# Changes to a minibinder against a Bacteroidota cupin

The target is a cupin from Bacteroidota.

Target sequence: MESYELNEPGFFPFLIRDGWQVAKLNYIAEQHINNIQKIEVHQQTDEVFVLLKGSAVLIIADLQNEKPLFKIKSMQPLSVYNIPKGTWHNIAMEEGSEVLIVEKSNTHLHDVDYFELAPKDITNLKGEFFKS

Starting binder sequence: MAKVKVIGAGDNVIEVRIELPNDDYPIAFVIEEEDEDGIKYQVNIYDENFKKLSELEMDGEGESVEFDFKGKTIELSKKEVLEELEKYLQ

Predicted structure:
Amino acid sequence: MESYELNEPGFFPFLIRDGWQVAKLNYIAEQHINNIQKIEVHQQTDEVFVLLKGSAVLIIADLQNEKPLFKIKSMQPLSVYNIPKGTWHNIAMEEGSEVLIVEKSNTHLHDVDYFELAPKDITNLKGEFFKS
Amino acid sequence: MAKVKVIGAGDNVIEVRIELPNDDYPIAFVIEEEDEDGIKYQVNIYDENFKKLSELEMDGEGESVEFDFKGKTIELSKKEVLEELEKYLQ
């Protein structure tokens, strides 16, 4: 039996096996809503998110002609969220929040594309967050 | 009375900073909403943890809103918001 104590800020894929990996994402300033500057996509894997502690919001983008259209989902504790492959996404995290991630092994090394958000897109994203 | 500065503009939303004498400030948005009567504006005010502190309906009653932020009572007026927005609505 193996156990992991994962307290370091940032993304840590702590269990990598043939065909799958488990990572812990602990709050880091880049994931604060005020600091999100890009979205990412994985073409060969779904990405499963589970909120372990604190609060977090999943960001989904429909990227058409270099214009992202955002939808957001506030995560509930104990709920499991799957982001299908080919879906532009990110996660906004409250300070002190922690999430568990499951996806295909070595996705973070070989299967990621980024889209940098223009200032207008960042304001639109924040508008979706603070709508009500 | 708080002052505001526009710090970003999107399609239907303007992000403003409510200026305080320290480095901590609430996050505020002027949200453009369209209904059958035309375009409306609502100012929603949040803290850094995504918690709503207050709101100001530009079409509603009253000329200002008061809210608490980090131990201070802050007043934001419709006049101050409109004056700042005129720079970007030309």

Every structure and binding outcome here is predicted from a modelled interface, not measured.

## Gly10Gln and Phe50Val

The Gly10Gln/Phe50Val mutant is predicted to bind far less avidly than the starting design, the initial running best. Both changes lie in binder loops. Gly10 only grazes the target, whereas Phe50 rests against target Ile33, Met93, Glu94, Phe129 and Phe130. The mutant has no reliable pose. Valine may be too small for this largely hydrophobic patch, but replacing the flexible glycine could also be responsible.

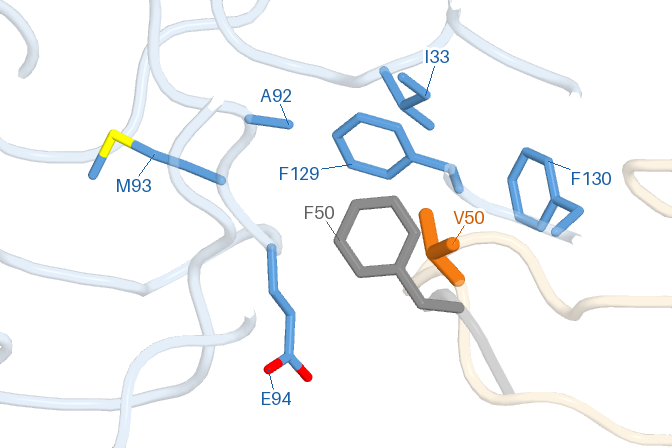
Phe50Val overlaid on the earlier pose near target Ile33, Met93, Phe129 and Phe130, with the old side chain gray, the new one orange and target residues blue. Dashes in these pictures mark polar contacts in a single prediction; a bond that most other predictions lack is treated as absent in the text.

## Ala9Thr

For Ala9Thr, the prediction is that binding holds steady. On the binder's first strand, either residue just brushes target Lys120 and Thr123. Binder Phe50 loses contact with target Glu94 at no evident cost. Ala9 stays.

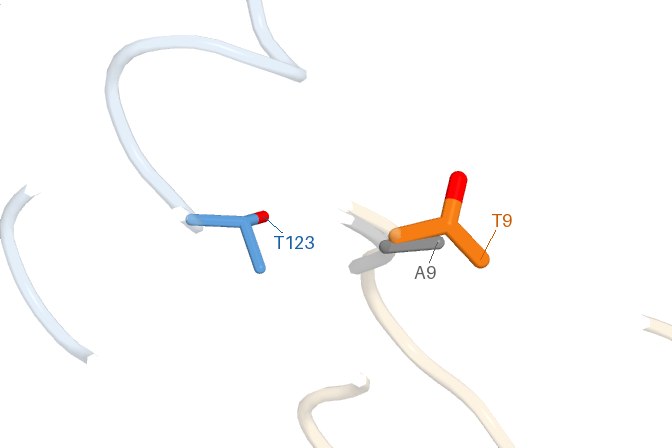
Ala9Thr beside target Thr123.

## Ala9Gln

With Ala9Gln, the predicted association seems to hold. The longer polar side chain still only skims target Lys120 and Thr123, suggesting a tolerant position at the interface's edge. The change is not kept.

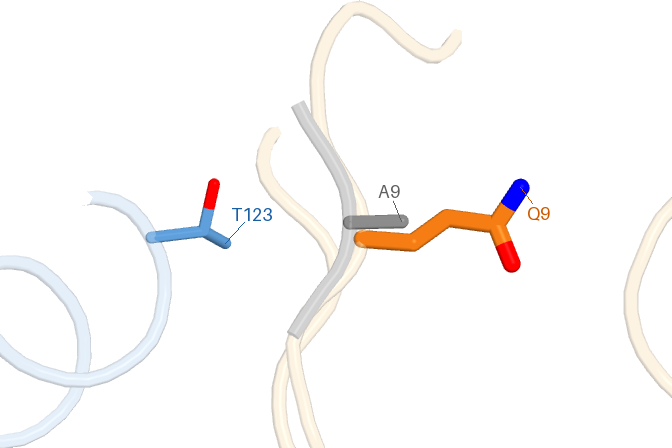
Ala9Gln beside target Thr123.

## Asn44Ile

Asn44Ile behaves in the model as a binder equivalent to the running best. Asn44, on the fourth strand, makes only glancing contact with target Phe130, and isoleucine makes no lasting contact, so little is lost. Asn44 remains.

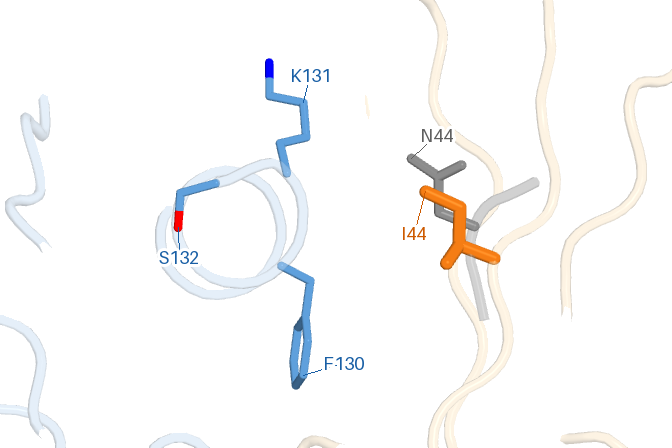
Asn44Ile near target Phe130, Lys131 and Ser132.

## Phe29Tyr

The Phe29Tyr mutant is predicted to bind more avidly and becomes the running best. On the third strand, Phe29 lies against Lys126, Gly127 and Phe130 of a target helix. Tyrosine retains the ring and the contacts with Lys126 and Phe130.

Elsewhere, binder Asn44 gains a hydrogen bond to the backbone of target Lys131, and binder Lys52 settles against target Ser132. Binder Tyr46 loses its hydrogen bond to the target Phe130 backbone. The benefit may come from these adjustments, since the new hydroxyl has no evident target partner.

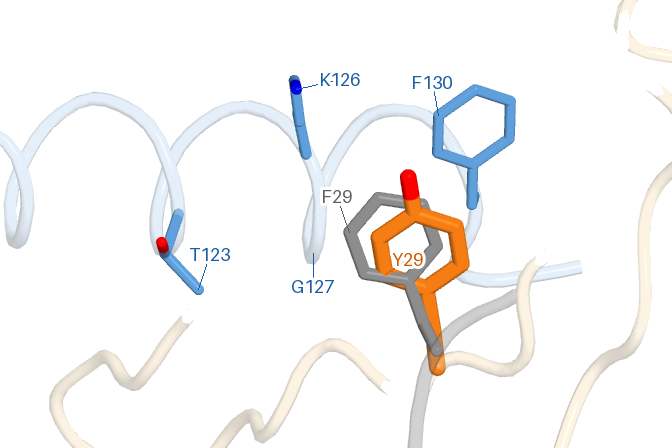
Phe29Tyr with target Thr123, Lys126, Gly127 and Phe130.

## Val13Thr

For Val13Thr, predicted binding deteriorates, and Val13 stays. Both residues, on the second strand, sit against target Thr123 and Gly127, and binder Tyr46 even regains its hydrogen bond. Threonine matches valine's shape but replaces a methyl with a hydroxyl, which is probably costly to bury without a partner.

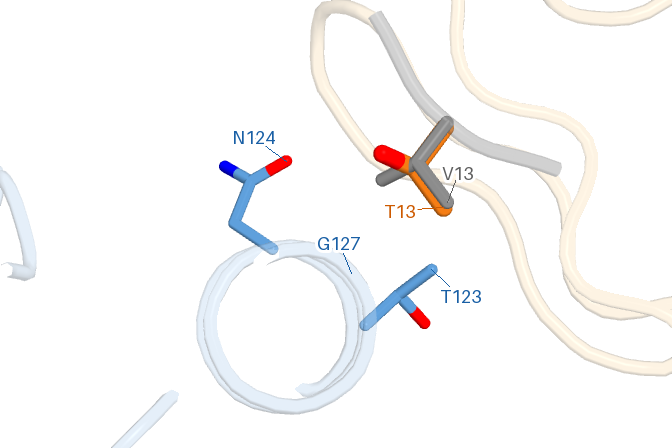
Val13Thr with target Thr123, Asn124 and Gly127.

## Tyr29Glu

With Tyr29Glu, the predicted association deteriorates sharply, and Tyr29 is retained. The ring that covers target Lys126 and Phe130 is gone, and no dependable pose emerges. Although glutamate could in principle pair with lysine, this site appears to need the broad aromatic surface that phenylalanine and tyrosine share.

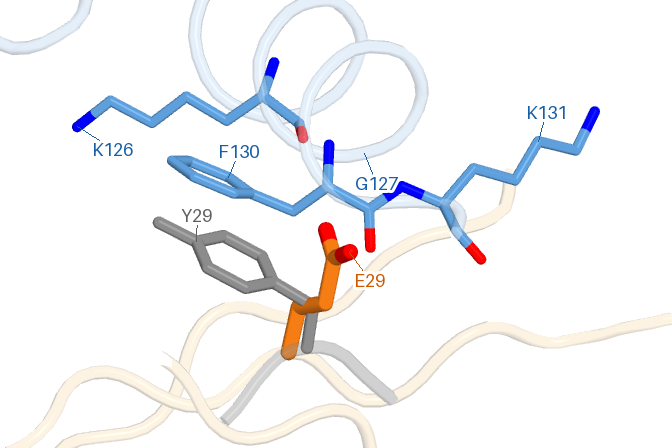
Tyr29Glu overlaid on the earlier pose near target Lys126, Gly127, Phe130 and Lys131.

## Glu15Gln

Glu15Gln behaves in the model as a severely compromised binder and is discarded. Glu15, on the second strand, forms a salt bridge with target Lys126. Glutamine merely grazes Lys126 and Thr123, the pose shifts, and binder Lys52 no longer rests on target Ser132. Because the two side chains are similar in size, the missing charge is the likely cause.

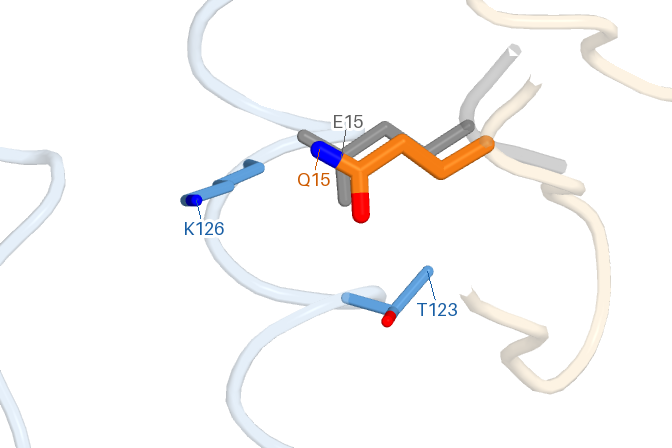
Glu15Gln with target Thr123 and Lys126.

## Asp11Gly and Glu15Leu

The Asp11Gly/Glu15Leu mutant is expected to bind far less avidly than the running best and is dropped. From its loop, binder Asp11 forms salt bridges with target Lys67 and Lys120 and hydrogen bonds with target Asn124. Glycine cannot pair with those lysines, nor leucine with target Lys126, and no convincing pose remains. The lost charges probably matter, but their effects cannot be separated.

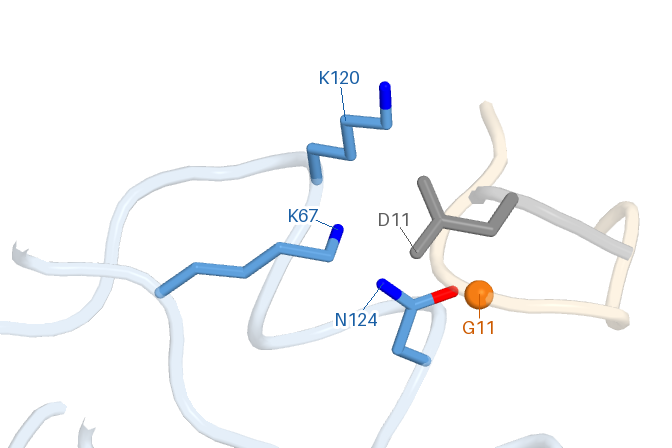
Asp11Gly overlaid on the earlier pose near target Lys67, Lys120 and Asn124.

## Ile31Thr

For Ile31Thr, predicted binding deteriorates greatly, so Ile31 stays. This third-strand isoleucine leans on target Lys131, whose long hydrocarbon stem offers a nonpolar surface. The smaller, more polar threonine apparently cannot maintain the contact, and binder Asn44 loses its hydrogen bond to the same lysine's backbone.

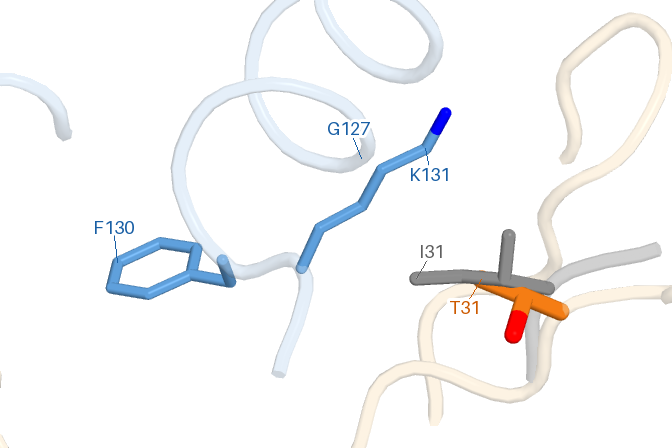
Ile31Thr near target Gly127, Phe130 and Lys131.

## Ile31Val and Lys52Glu

With Ile31Val and Lys52Glu, the predicted association falls steeply, and neither change is kept. Valine, one carbon smaller than isoleucine, scarcely reaches target Lys131. In a binder loop, Lys52 touches target Ser132 and hydrogen bonds to its backbone, whereas glutamate makes no stable contact.

Binder Asn44 also loses hydrogen bonds to the backbones of target Phe130 and Lys131, although binder Tyr46 regains its own. Either change could loosen this end of the interface.

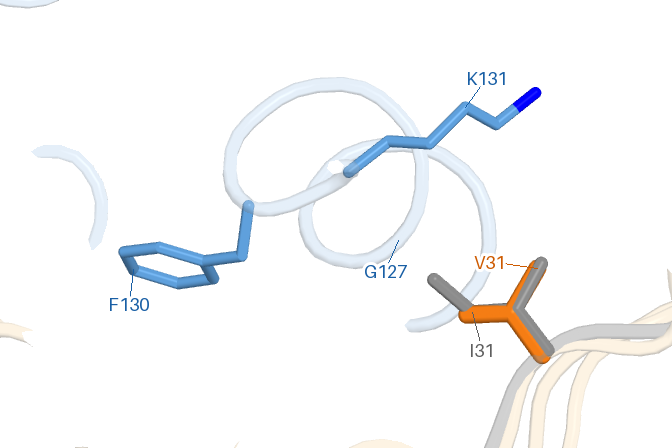
Ile31Val near target Gly127, Phe130 and Lys131.

## Glu33Val

Glu33Val behaves in the model as a compromised binder and is set aside. Binder Glu33, on the third strand, lightly touches target Lys131, while valine has no persistent contact. Binder Tyr46 again recovers its hydrogen bond. So faint a contact explains little, though the acid may attract the lysine from a distance.

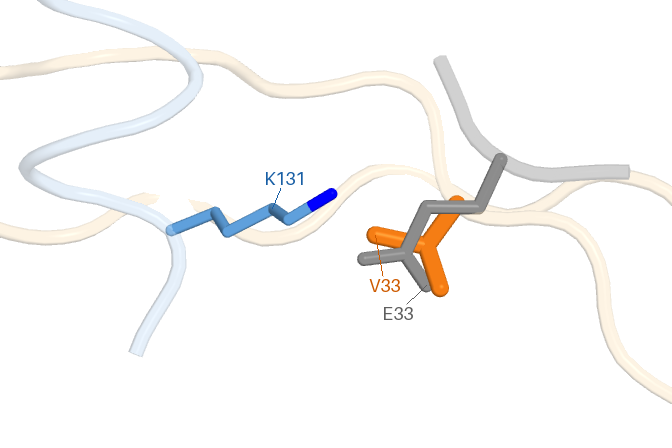
Glu33Val near target Lys131.

## Gly60Pro

The Gly60Pro mutant is predicted to bind more avidly and becomes the running best. Neither residue at this loop position makes sustained contact with the target. Binder Lys52 stops resting on target Ser132, and binder Tyr46 regains its bond to the target Phe130 backbone, but that bond also returns in poorer mutants. The contacts therefore do not explain the gain. Proline may help by stiffening the loop.

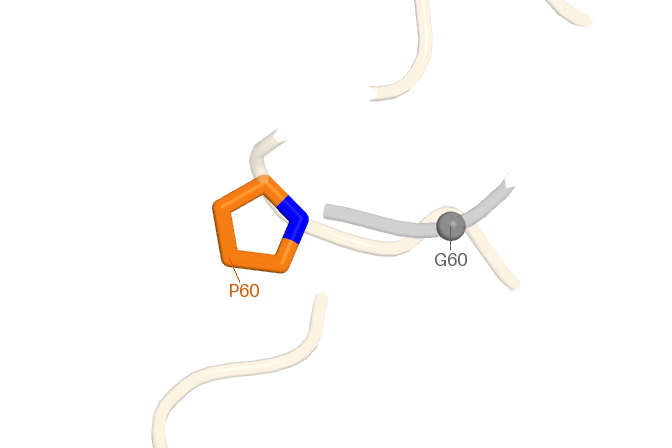
Gly60Pro with the old binder overlaid on the new pose and no target residue near enough to draw.

## Glu15Asp

For Glu15Asp, predicted binding deteriorates drastically, and Glu15 stays. Aspartate preserves the charge that pairs with target Lys126 but is one methylene shorter, and no reliable pose is found. Taken with Glu15Gln, this suggests that the salt bridge needs both charge and reach.

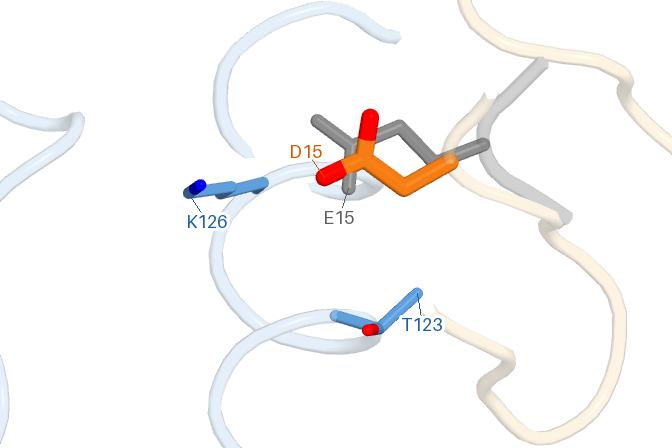
Glu15Asp near target Thr123 and Lys126.

## Asn12His

With Asn12His, the predicted association weakens greatly, so Asn12 is retained. Both loop residues only brush target Asn124, and the contacts offer no explanation. Histidine might disturb the loop that positions binder Asp11.

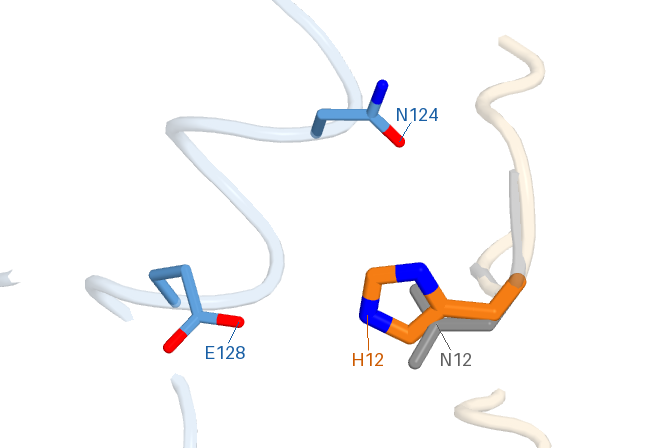
Asn12His near target Asn124 and Glu128.

## Gln42Leu

Gln42Leu behaves in the model much like the running best and is not adopted. Polar or nonpolar, this fourth-strand side chain only skims target Lys131, which probably makes its chemistry unimportant.

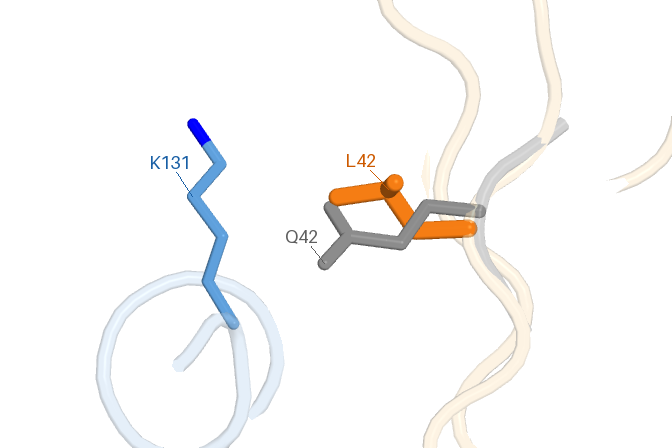
Gln42Leu near target Lys131.

## Ile27Thr and Ile31Tyr

The Ile27Thr/Ile31Tyr mutant is predicted to bind more avidly than the running best, and both third-strand changes are kept. Ile27 touches target Phe130 in the starting design but has no steady contact in the running best, and threonine adds none. Where Ile31 meets only target Lys131, tyrosine lies against both Gly127 and Lys131 and hydrogen bonds to their backbones.

Glycine's lack of a side chain plausibly leaves room for the ring and exposes the backbone to its hydroxyl. The contacts point to Tyr31, but no mutant isolates its contribution.

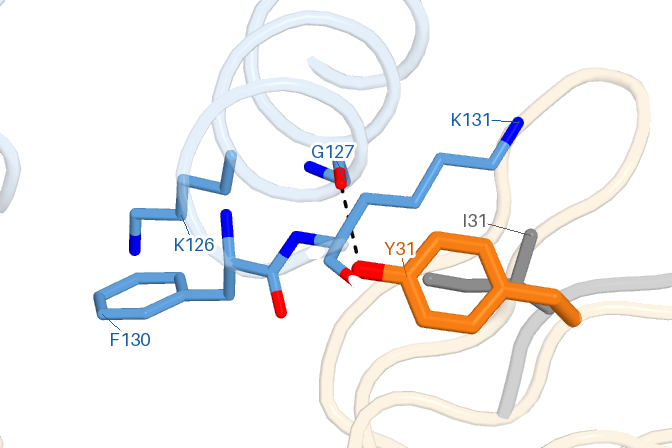
Ile31Tyr with target Lys126, Gly127, Phe130 and Lys131.

## The resulting design

The best design overall combines Ile27Thr, Phe29Tyr, Ile31Tyr and Gly60Pro. It has a confidently modelled interface and is predicted to bind far better than the starting design.

Final binder sequence: MAKVKVIGAGDNVIEVRIELPNDDYPTAYVYEEEDEDGIKYQVNIYDENFKKLSELEMDPEGESVEFDFKGKTIELSKKEVLEELEKYLQ

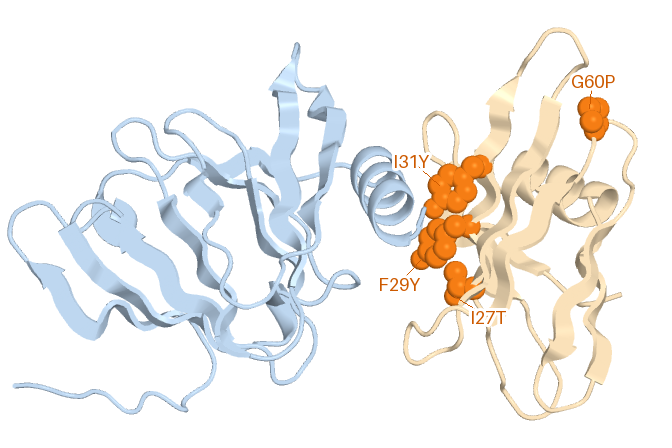
The final complex, with the target pale blue, the binder pale orange and side chains that differ from the start as orange spheres.

## What this target wants from a binder

The predictions favor a binder sheet laid against the target's C-terminal helix and tail, with acids facing the lysines. Binder Asp11 pairs with target Lys67 and Lys120 and hydrogen bonds to Asn124, while binder position 15 needs glutamate's charge and length to engage target Lys126.

For packing, they favor nonpolar Val13 against target Thr123 and Gly127, aromatic Tyr29 against target Lys126 and Phe130, and a large side chain such as Tyr31 against target Gly127 and Lys131. Binder Phe50 covers target His32, Asn34 and Phe130. Binder Tyr31, Asn44, Tyr46 and Lys52 supply hydrogen bonds to the target backbone. Away from the interface, proline is favored at binder position 60.

The predictions argue against neutralizing or shortening Glu15, putting threonine at 13 or glutamate at 29, and shrinking residue 31. Asn12His and Glu33Val are also disfavored despite their faint contacts, whereas binder positions 9 and 42 tolerate the changes tried.